A patch of beta strands and neighbouring loops on the bulb-type lectin domain of Crocus vernus mannose-specific lectin 3 is the surface this antibody Fv covers. All structures and binding effects here are computed predictions, not experimental findings.

Target sequence: NNVLLTGDVIHTDNQLSYESAAFVMQGDCNLVLYNEAGGFQSNTHGRGVDCTLRLNNRGQLEIHSANSNTPVWVYPRSVNTVRGNYAATLGPDQHVTIYGPAIWSTPAAA

Starting binder: VH: QVQLVQSGAEVKKPGASVKVSCKGSGYTFSKHIIHWVRQAPGQRLEWIGEILTYLGLARYNQKFKGRVTLTVDISASTAYMELSSLRSEDTAVYYCARKDRRTGALDIWGQGTLVTVSS VL: DVVMTQSPLSLPVTPGEPASISCRSSQSLADEDGYLYLNWYLQKPGQSPQLLIYGASNRFSGVPDRFSGSGSGTDFTLKISRVEAEDVGVYYCMQHLELPYTFGQGTKVEIK

Predicted starting complex, target first:
């Protein structure tokens, strides 16, 4: 799976994957992109326990510790975006990109 | 009883390769990152790299890029470091260490493996 | 690479007296929230390194309270309030903010 939608959760030790690239919510609470380029890390190792990754309705990634009511990490920290549904995608370029908000969806049945 | 036990000392010639093992016991091996660090005689500690055990994904000190490979055998609870194209300056004690999930620090270290490179 | 510089490199101490070790980094070890990615290790004679302090100031489980860490940005200090015979060895600071992770030269603490 290579997409994290608004409201989705990547649990501790799980990841988004695309071919050889992985975006991992590690057990040390670090968020790490493993790719063939420079990679990425949130530098949150040691900052929480049983951390999970979420995408909120403003297009921000959040790392949440099981022992806290506030996120350990929010990125981007400063956004002036529309409330909506967003998608964080790990694609063929081996980067994670956040798109949104959703403009249109096919209609639900009756 | 949480421990990391490494393979024994090795003597190698320049140009050879060495593979050091690091077996974890007393904890869930697949839940922790394993780091590798070396210490040449009388020198400071030097970080080699780390491996995310359950996915086999590694990150390396670029100084060793192309010469070091980190691998893991989950079923054996064992991490491996292979260093190729050995030089005399690679003579060192090689340590594995476990990253503590809570603190992000290296809390458990192996006993060290002396690798001697001599002609 | 982030260069870590310790001083002094050799520290002879009298048992019962305080000791202080300095560690300086070539760039800030603080993240955007002010967390300090600096750890202290002790390598006793003939042994593997052992963790003393993480996050610049937090004692690891089982470490005596005579050890304390402090610092900000680029300047860090490890203090031993009353040195005991078992505290001899080489003390290393380590940064783990940026790859490659790097260590200081070590400070050898010994009884004089």

Numbering is sequential along each chain. Binder residues are marked heavy or light; unmarked residues are the target's. Each variant is made from, and compared with, the incumbent, the best design so far.

Does heavy Ile33Ala/light Leu97Gly damage binding, given that the isoleucine grazes Gln26 and Asp28 and the leucine rests against Asn43? It doesn't; predicted binding is stable. The alanine makes no lasting contact, the glycine backbone hydrogen-bonds to Asn43, and heavy Tyr54 loses hold of Asp13. Neither original side chain seems essential, but a tie leaves the incumbent in place.

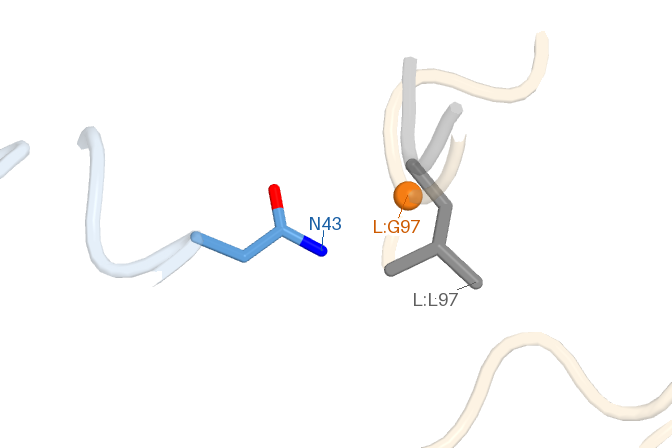
Light Leu97Gly beside Asn43, with the old side chain gray, the new residue orange and the target blue. Throughout, dashed lines are the polar contacts of just the one model drawn; the description keeps to bonds found in a majority of the models.

Heavy Arg101 forms a salt bridge with Asp13 and lies against Gly27, while heavy Thr103 brushes Gly46. Is it true, as a colleague thinks, that heavy Arg101His/Thr103His binds more poorly? No, predicted binding is comparable. Heavy His101 meets Gly27 and Asp28, and heavy His103 skims His45 and Gly46. New light-chain hydrogen bonds to Arg47 and Gln41 may offset the lost bridge.

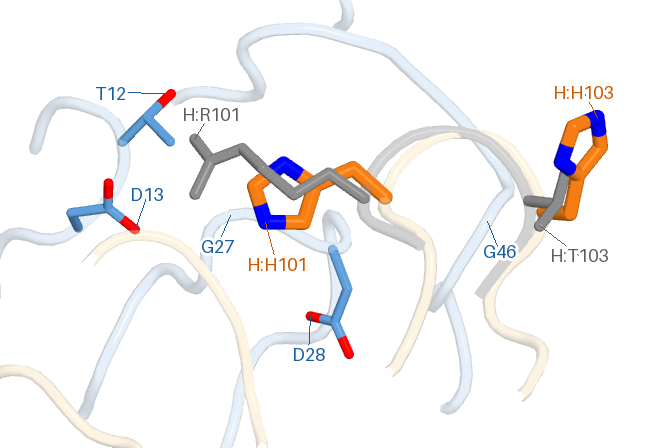
Heavy Arg101His/Thr103His with Asp13, Gly27, Asp28 and Gly46.

Might light Glu32Asn/Leu97Ser, replacing a salt bridge to Arg77 and packing against Asn43, make a weaker binder? Not weaker, just equivalent in the model. The asparagine hardly reaches Arg77, and the serine backbone bonds to Asn43. Light Asp33 also loses its Arg77 bridge, suggesting that pairing with this loop arginine adds little.

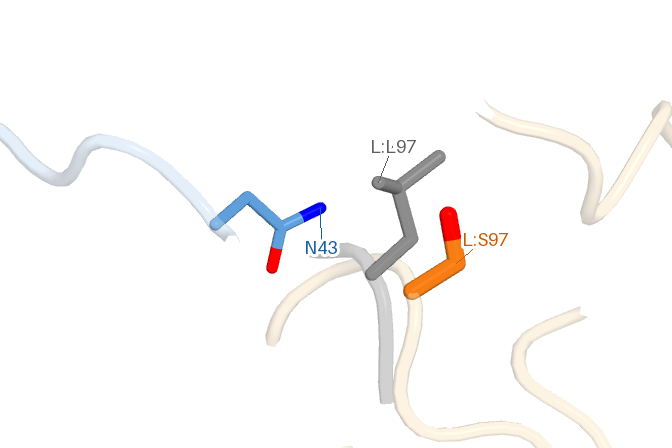
Light Leu97Ser beside Asn43.

How does affinity change with heavy Lys99Gln/light Asp31Ser, whose original residues form salt bridges with Asp28 and Arg47 respectively? Predicted affinity rises, and this variant becomes the incumbent. The glutamine hydrogen-bonds to Asp28, the serine bonds to and lies against Arg47, and light Tyr37 gains a bond to the His45 backbone. Neutral groups may keep these partners while shedding water more cheaply than charged ones, though neither substitution can be credited alone.

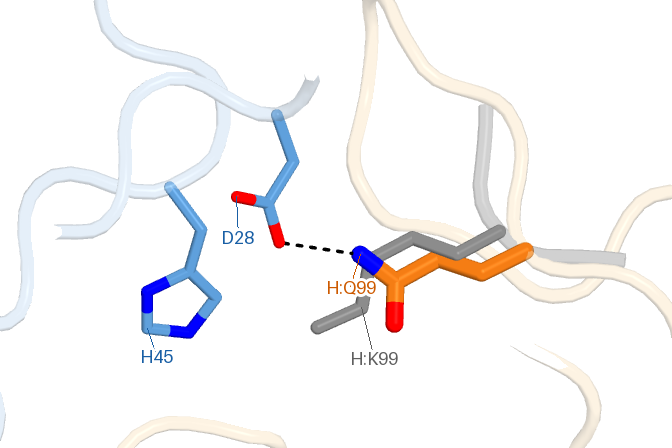
Heavy Lys99Gln with Asp28 and His45.

Heavy Arg59 lies across Val32 and Tyr34 and hydrogen-bonds to Gln41, while light Glu32 pairs with Arg77. Does heavy Arg59Thr/light Glu32Asp cost us anything? Yes, a great deal of predicted binding is lost, and the incumbent stays. The binder cannot be placed reliably, so its new contacts are unknown. Since light position 32 tolerates asparagine, the likelier cause is that threonine cannot match the arginine's reach.

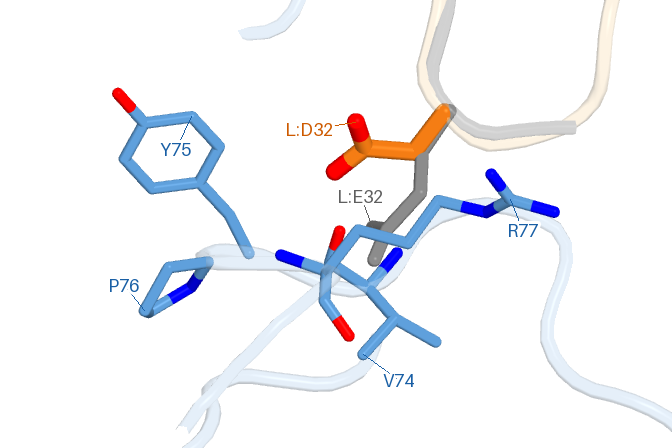
Light Glu32Asp near Tyr75, Pro76 and Arg77, with the old binder overlaid on the new pose.

Light Ser31 bonds to Arg47, and light Tyr37 to the Asn43 and His45 backbones. Does light Ser31Tyr/Tyr37Gln damage binding? It doesn't; modelled binding is stable. The new tyrosine reaches Ser42, Asn43, Arg47 and Trp73, while the glutamine bonds to Asn43 and His45. The wider footprint brings no evident advantage.

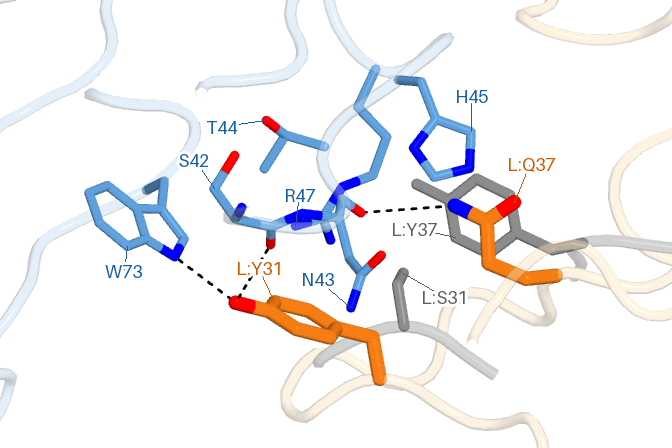
Light Ser31Tyr/Tyr37Gln with Ser42, Asn43, His45, Arg47 and Trp73.

Heavy Ala58 grazes Tyr34, and the backbone of light His96 bonds to His45. Does heavy Ala58Val/light His96Asp bind more poorly, as my colleague suspects? No, it is predicted to bind slightly more strongly, and both substitutions are carried forward. The two positions keep the same contacts, which leaves the small gain unexplained.

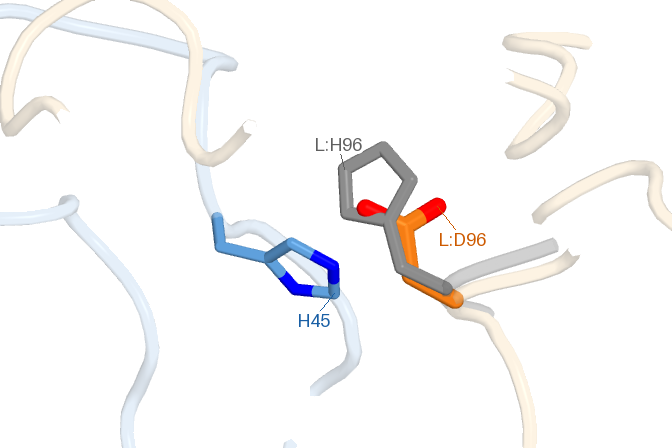
Light His96Asp beside His45.

Heavy Tyr54 rests on Asp13 and bonds to its backbone, while light Tyr101 skims Gln41 and His45. Could you tell me whether heavy Tyr54His/light Tyr101Trp makes a weaker binder? Not weaker; predicted to be stronger, in fact, and it becomes the incumbent. The histidine preserves both Asp13 contacts, and the tryptophan and light Asp96 now press against His45. The larger ring plausibly fits this loop more snugly, although the histidine may also contribute.

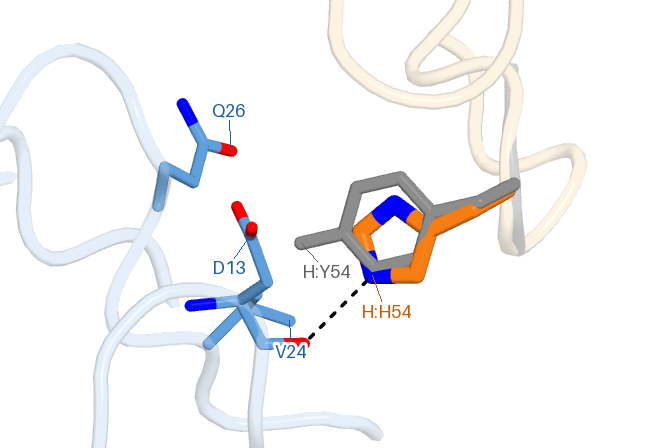
Heavy Tyr54His with Asp13, Val24 and Gln26.

What happens to affinity with heavy Ile33Leu/light Glu32Ser, where the isoleucine brushes Gln26 and Asp28 and the glutamate bridges to Arg77? Predicted affinity holds steady. The leucine is just as peripheral, and the serine hydrogen-bonds to Arg77, again suggesting that no charge is needed there.

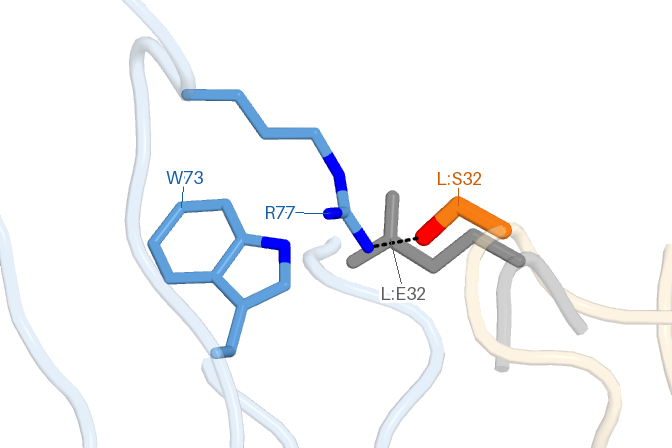
Light Glu32Ser with Trp73 and Arg77.

Heavy Gln99 bonds to Asp28, and light Leu97 leans on Asn43. Does heavy Gln99Asp/light Leu97Phe cost us anything? Yes, predicted binding declines, and the variant is set aside. The phenylalanine keeps the packing and adds backbone bonds to Gln41 and Asn43, but the aspartate puts a negative charge beside Asp28. Repulsion is the likely cause, perhaps compounded by light Asp96 loosening its hold on His45.

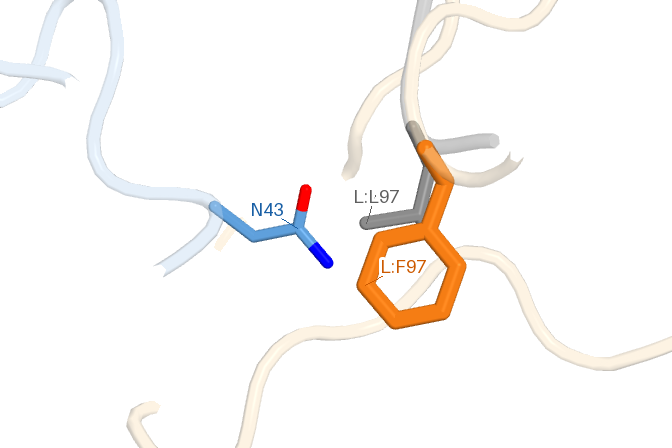
Light Leu97Phe beside Asn43.

Heavy Glu50 scarcely meets Tyr34, while light Asp96 holds His45 through packing and hydrogen bonds. Does heavy Glu50Leu/light Asp96Tyr damage binding? It doesn't; computed binding is stable. The leucine remains marginal, and the tyrosine keeps the packing and backbone bond, so the aspartate's side-chain bond appears dispensable. Heavy Arg59 also loses its Val32 and Gln41 contacts without net penalty.

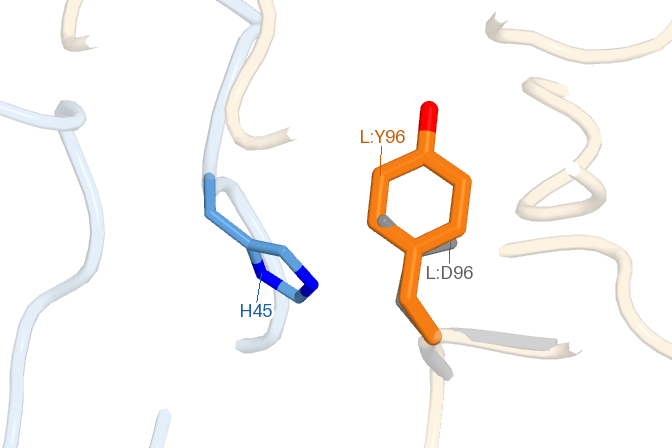
Light Asp96Tyr beside His45.

Heavy Lys31 forms a salt bridge with Asp13, and light Leu99 grazes Gln41. Is my colleague justified in expecting heavy Lys31Arg/light Leu99Thr to bind more poorly? Yes, predicted binding is weaker, and the incumbent stays. The arginine keeps the charge yet only brushes Asp13, and the threonine has no stable contact. Either substitution could be responsible.

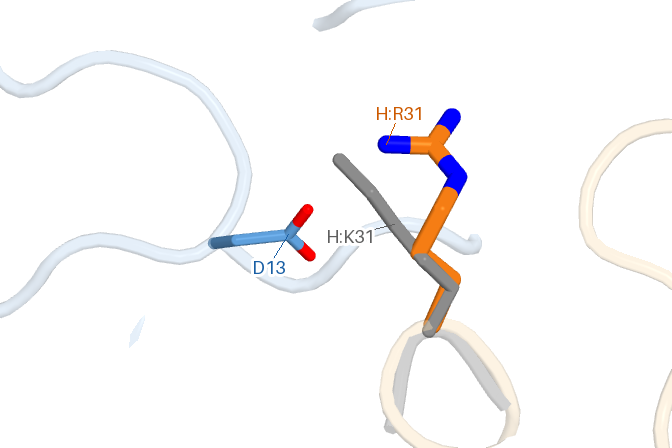
Heavy Lys31Arg beside Asp13.

Might heavy Ile33Leu/Val58Pro make a weaker binder, when the isoleucine skims Gln26 and Asp28 and the valine skims Tyr34? Not weaker, just equivalent by prediction. Both replacements keep those glancing contacts, and even proline's constrained backbone seems to be accommodated.

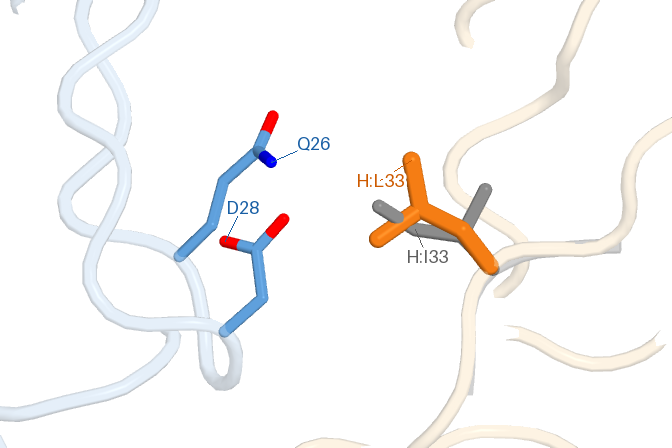
Heavy Ile33Leu with Gln26 and Asp28.

How does affinity respond to heavy Gln99Leu/light Glu32Ser, which removes a hydrogen bond to Asp28 and a salt bridge to Arg77? Predicted affinity holds steady. The leucine sits against Asp28, and the serine makes no lasting contact. Taken with the lysine and aspartate results, this suggests that neutrality matters more than hydrogen bonding at heavy position 99.

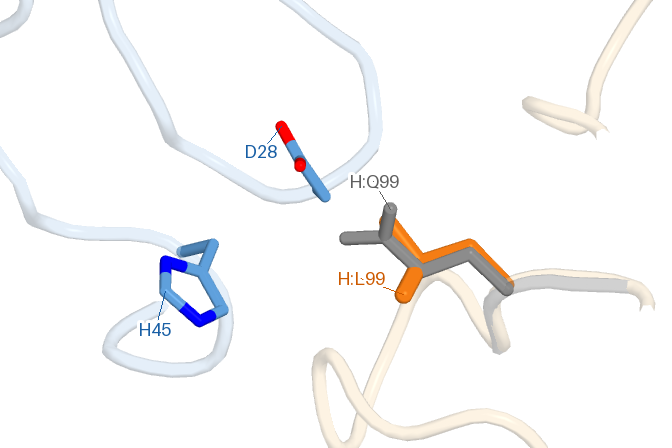
Heavy Gln99Leu with Asp28 and His45.

Does heavy Lys31Ser/Ile33Leu cost us anything, given the lysine's bridge to Asp13 and the isoleucine's faint contact with Gln26 and Asp28? No cost; predicted binding holds. The serine leaves Asp13, the leucine stays peripheral, and heavy Gln99 gains packing against Asp28. The bridge appears optional, so the earlier decline with heavy Lys31Arg/light Leu99Thr may instead reflect arginine's bulk or the threonine.

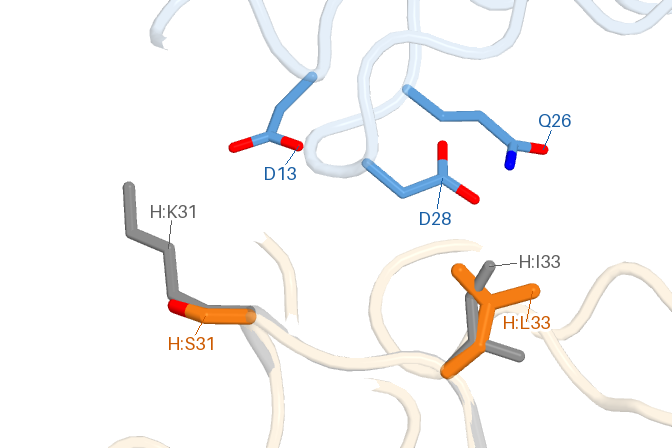
Heavy Lys31Ser/Ile33Leu with Asp13, Gln26 and Asp28.

In the incumbent, light Ser31 only brushes Arg47, and light Leu97 rests on Asn43. Does light Ser31Gly/Leu97Phe damage binding? It doesn't; modelled binding is stable. The glycine loses contact, while the phenylalanine lies against Asn43 and bonds to it through the backbone. Tolerance of phenylalanine here strengthens the case against aspartate at heavy position 99.

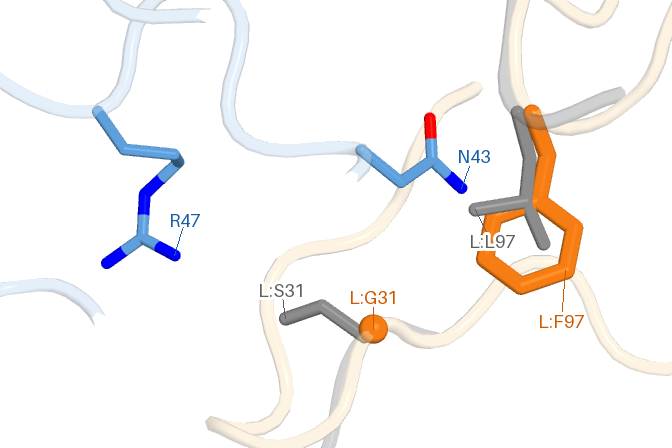
Light Ser31Gly/Leu97Phe with Asn43 and Arg47.

Heavy Thr103 grazes Gly46, while light Tyr37 bonds to the Asn43 and His45 backbones and lies against His45 and Arg47. Is it true, as my colleague thinks, that heavy Thr103Ser/light Tyr37Leu binds more poorly? No, predicted binding is comparable. The serine skims His45 and Gly46, and the leucine nestles against Asn43 and His45. That packing, with a new backbone bond from light Leu97 to Gln41, may compensate for the lost hydrogen bonds.

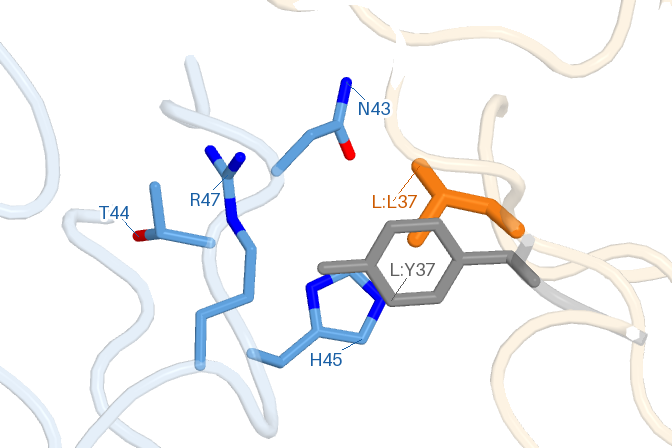
Light Tyr37Leu with Asn43, Thr44, His45 and Arg47.

The best design overall carries heavy Tyr54His/Ala58Val/Lys99Gln and light Asp31Ser/His96Asp/Tyr101Trp, and is predicted to bind far better than the start.

Its sequence: VH: QVQLVQSGAEVKKPGASVKVSCKGSGYTFSKHIIHWVRQAPGQRLEWIGEILTHLGLVRYNQKFKGRVTLTVDISASTAYMELSSLRSEDTAVYYCARQDRRTGALDIWGQGTLVTVSS VL: DVVMTQSPLSLPVTPGEPASISCRSSQSLASEDGYLYLNWYLQKPGQSPQLLIYGASNRFSGVPDRFSGSGSGTDFTLKISRVEAEDVGVYYCMQDLELPWTFGQGTKVEIK

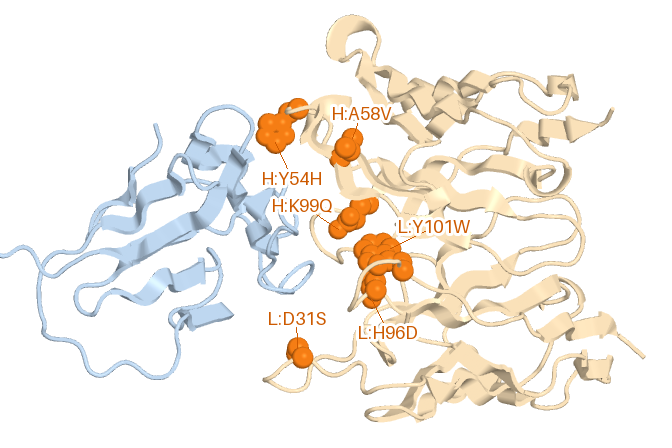
The final complex, with the target pale blue, the binder pale orange and the changed side chains as orange spheres.

On the target's strands, the predictions favor a nonpolar cover over Val24, Gln26 and Tyr34, supplied by heavy Leu52, Leu55 and Leu57, although no variant tests these leucines. Beside them, the long side chain of heavy Arg59 appears worth keeping, and histidine at heavy position 54 suits Asp13. Facing Asp28, heavy position 99 does best with a neutral residue, glutamine or leucine.

At His45, the predictions favor close packing, with tryptophan at light position 101 and aspartate or tyrosine maintaining the backbone bond at light position 96. Light positions 31, 32, 37 and 97 accept varied side chains, and the individual salt bridges to Asp13 and Arg77 seem replaceable. Because every substitution comes paired with another, these assignments remain inferences. With that caution, the predictions argue against shortening heavy Arg59, placing an acid beside Asp28, and combining heavy Lys31Arg with light Leu99Thr.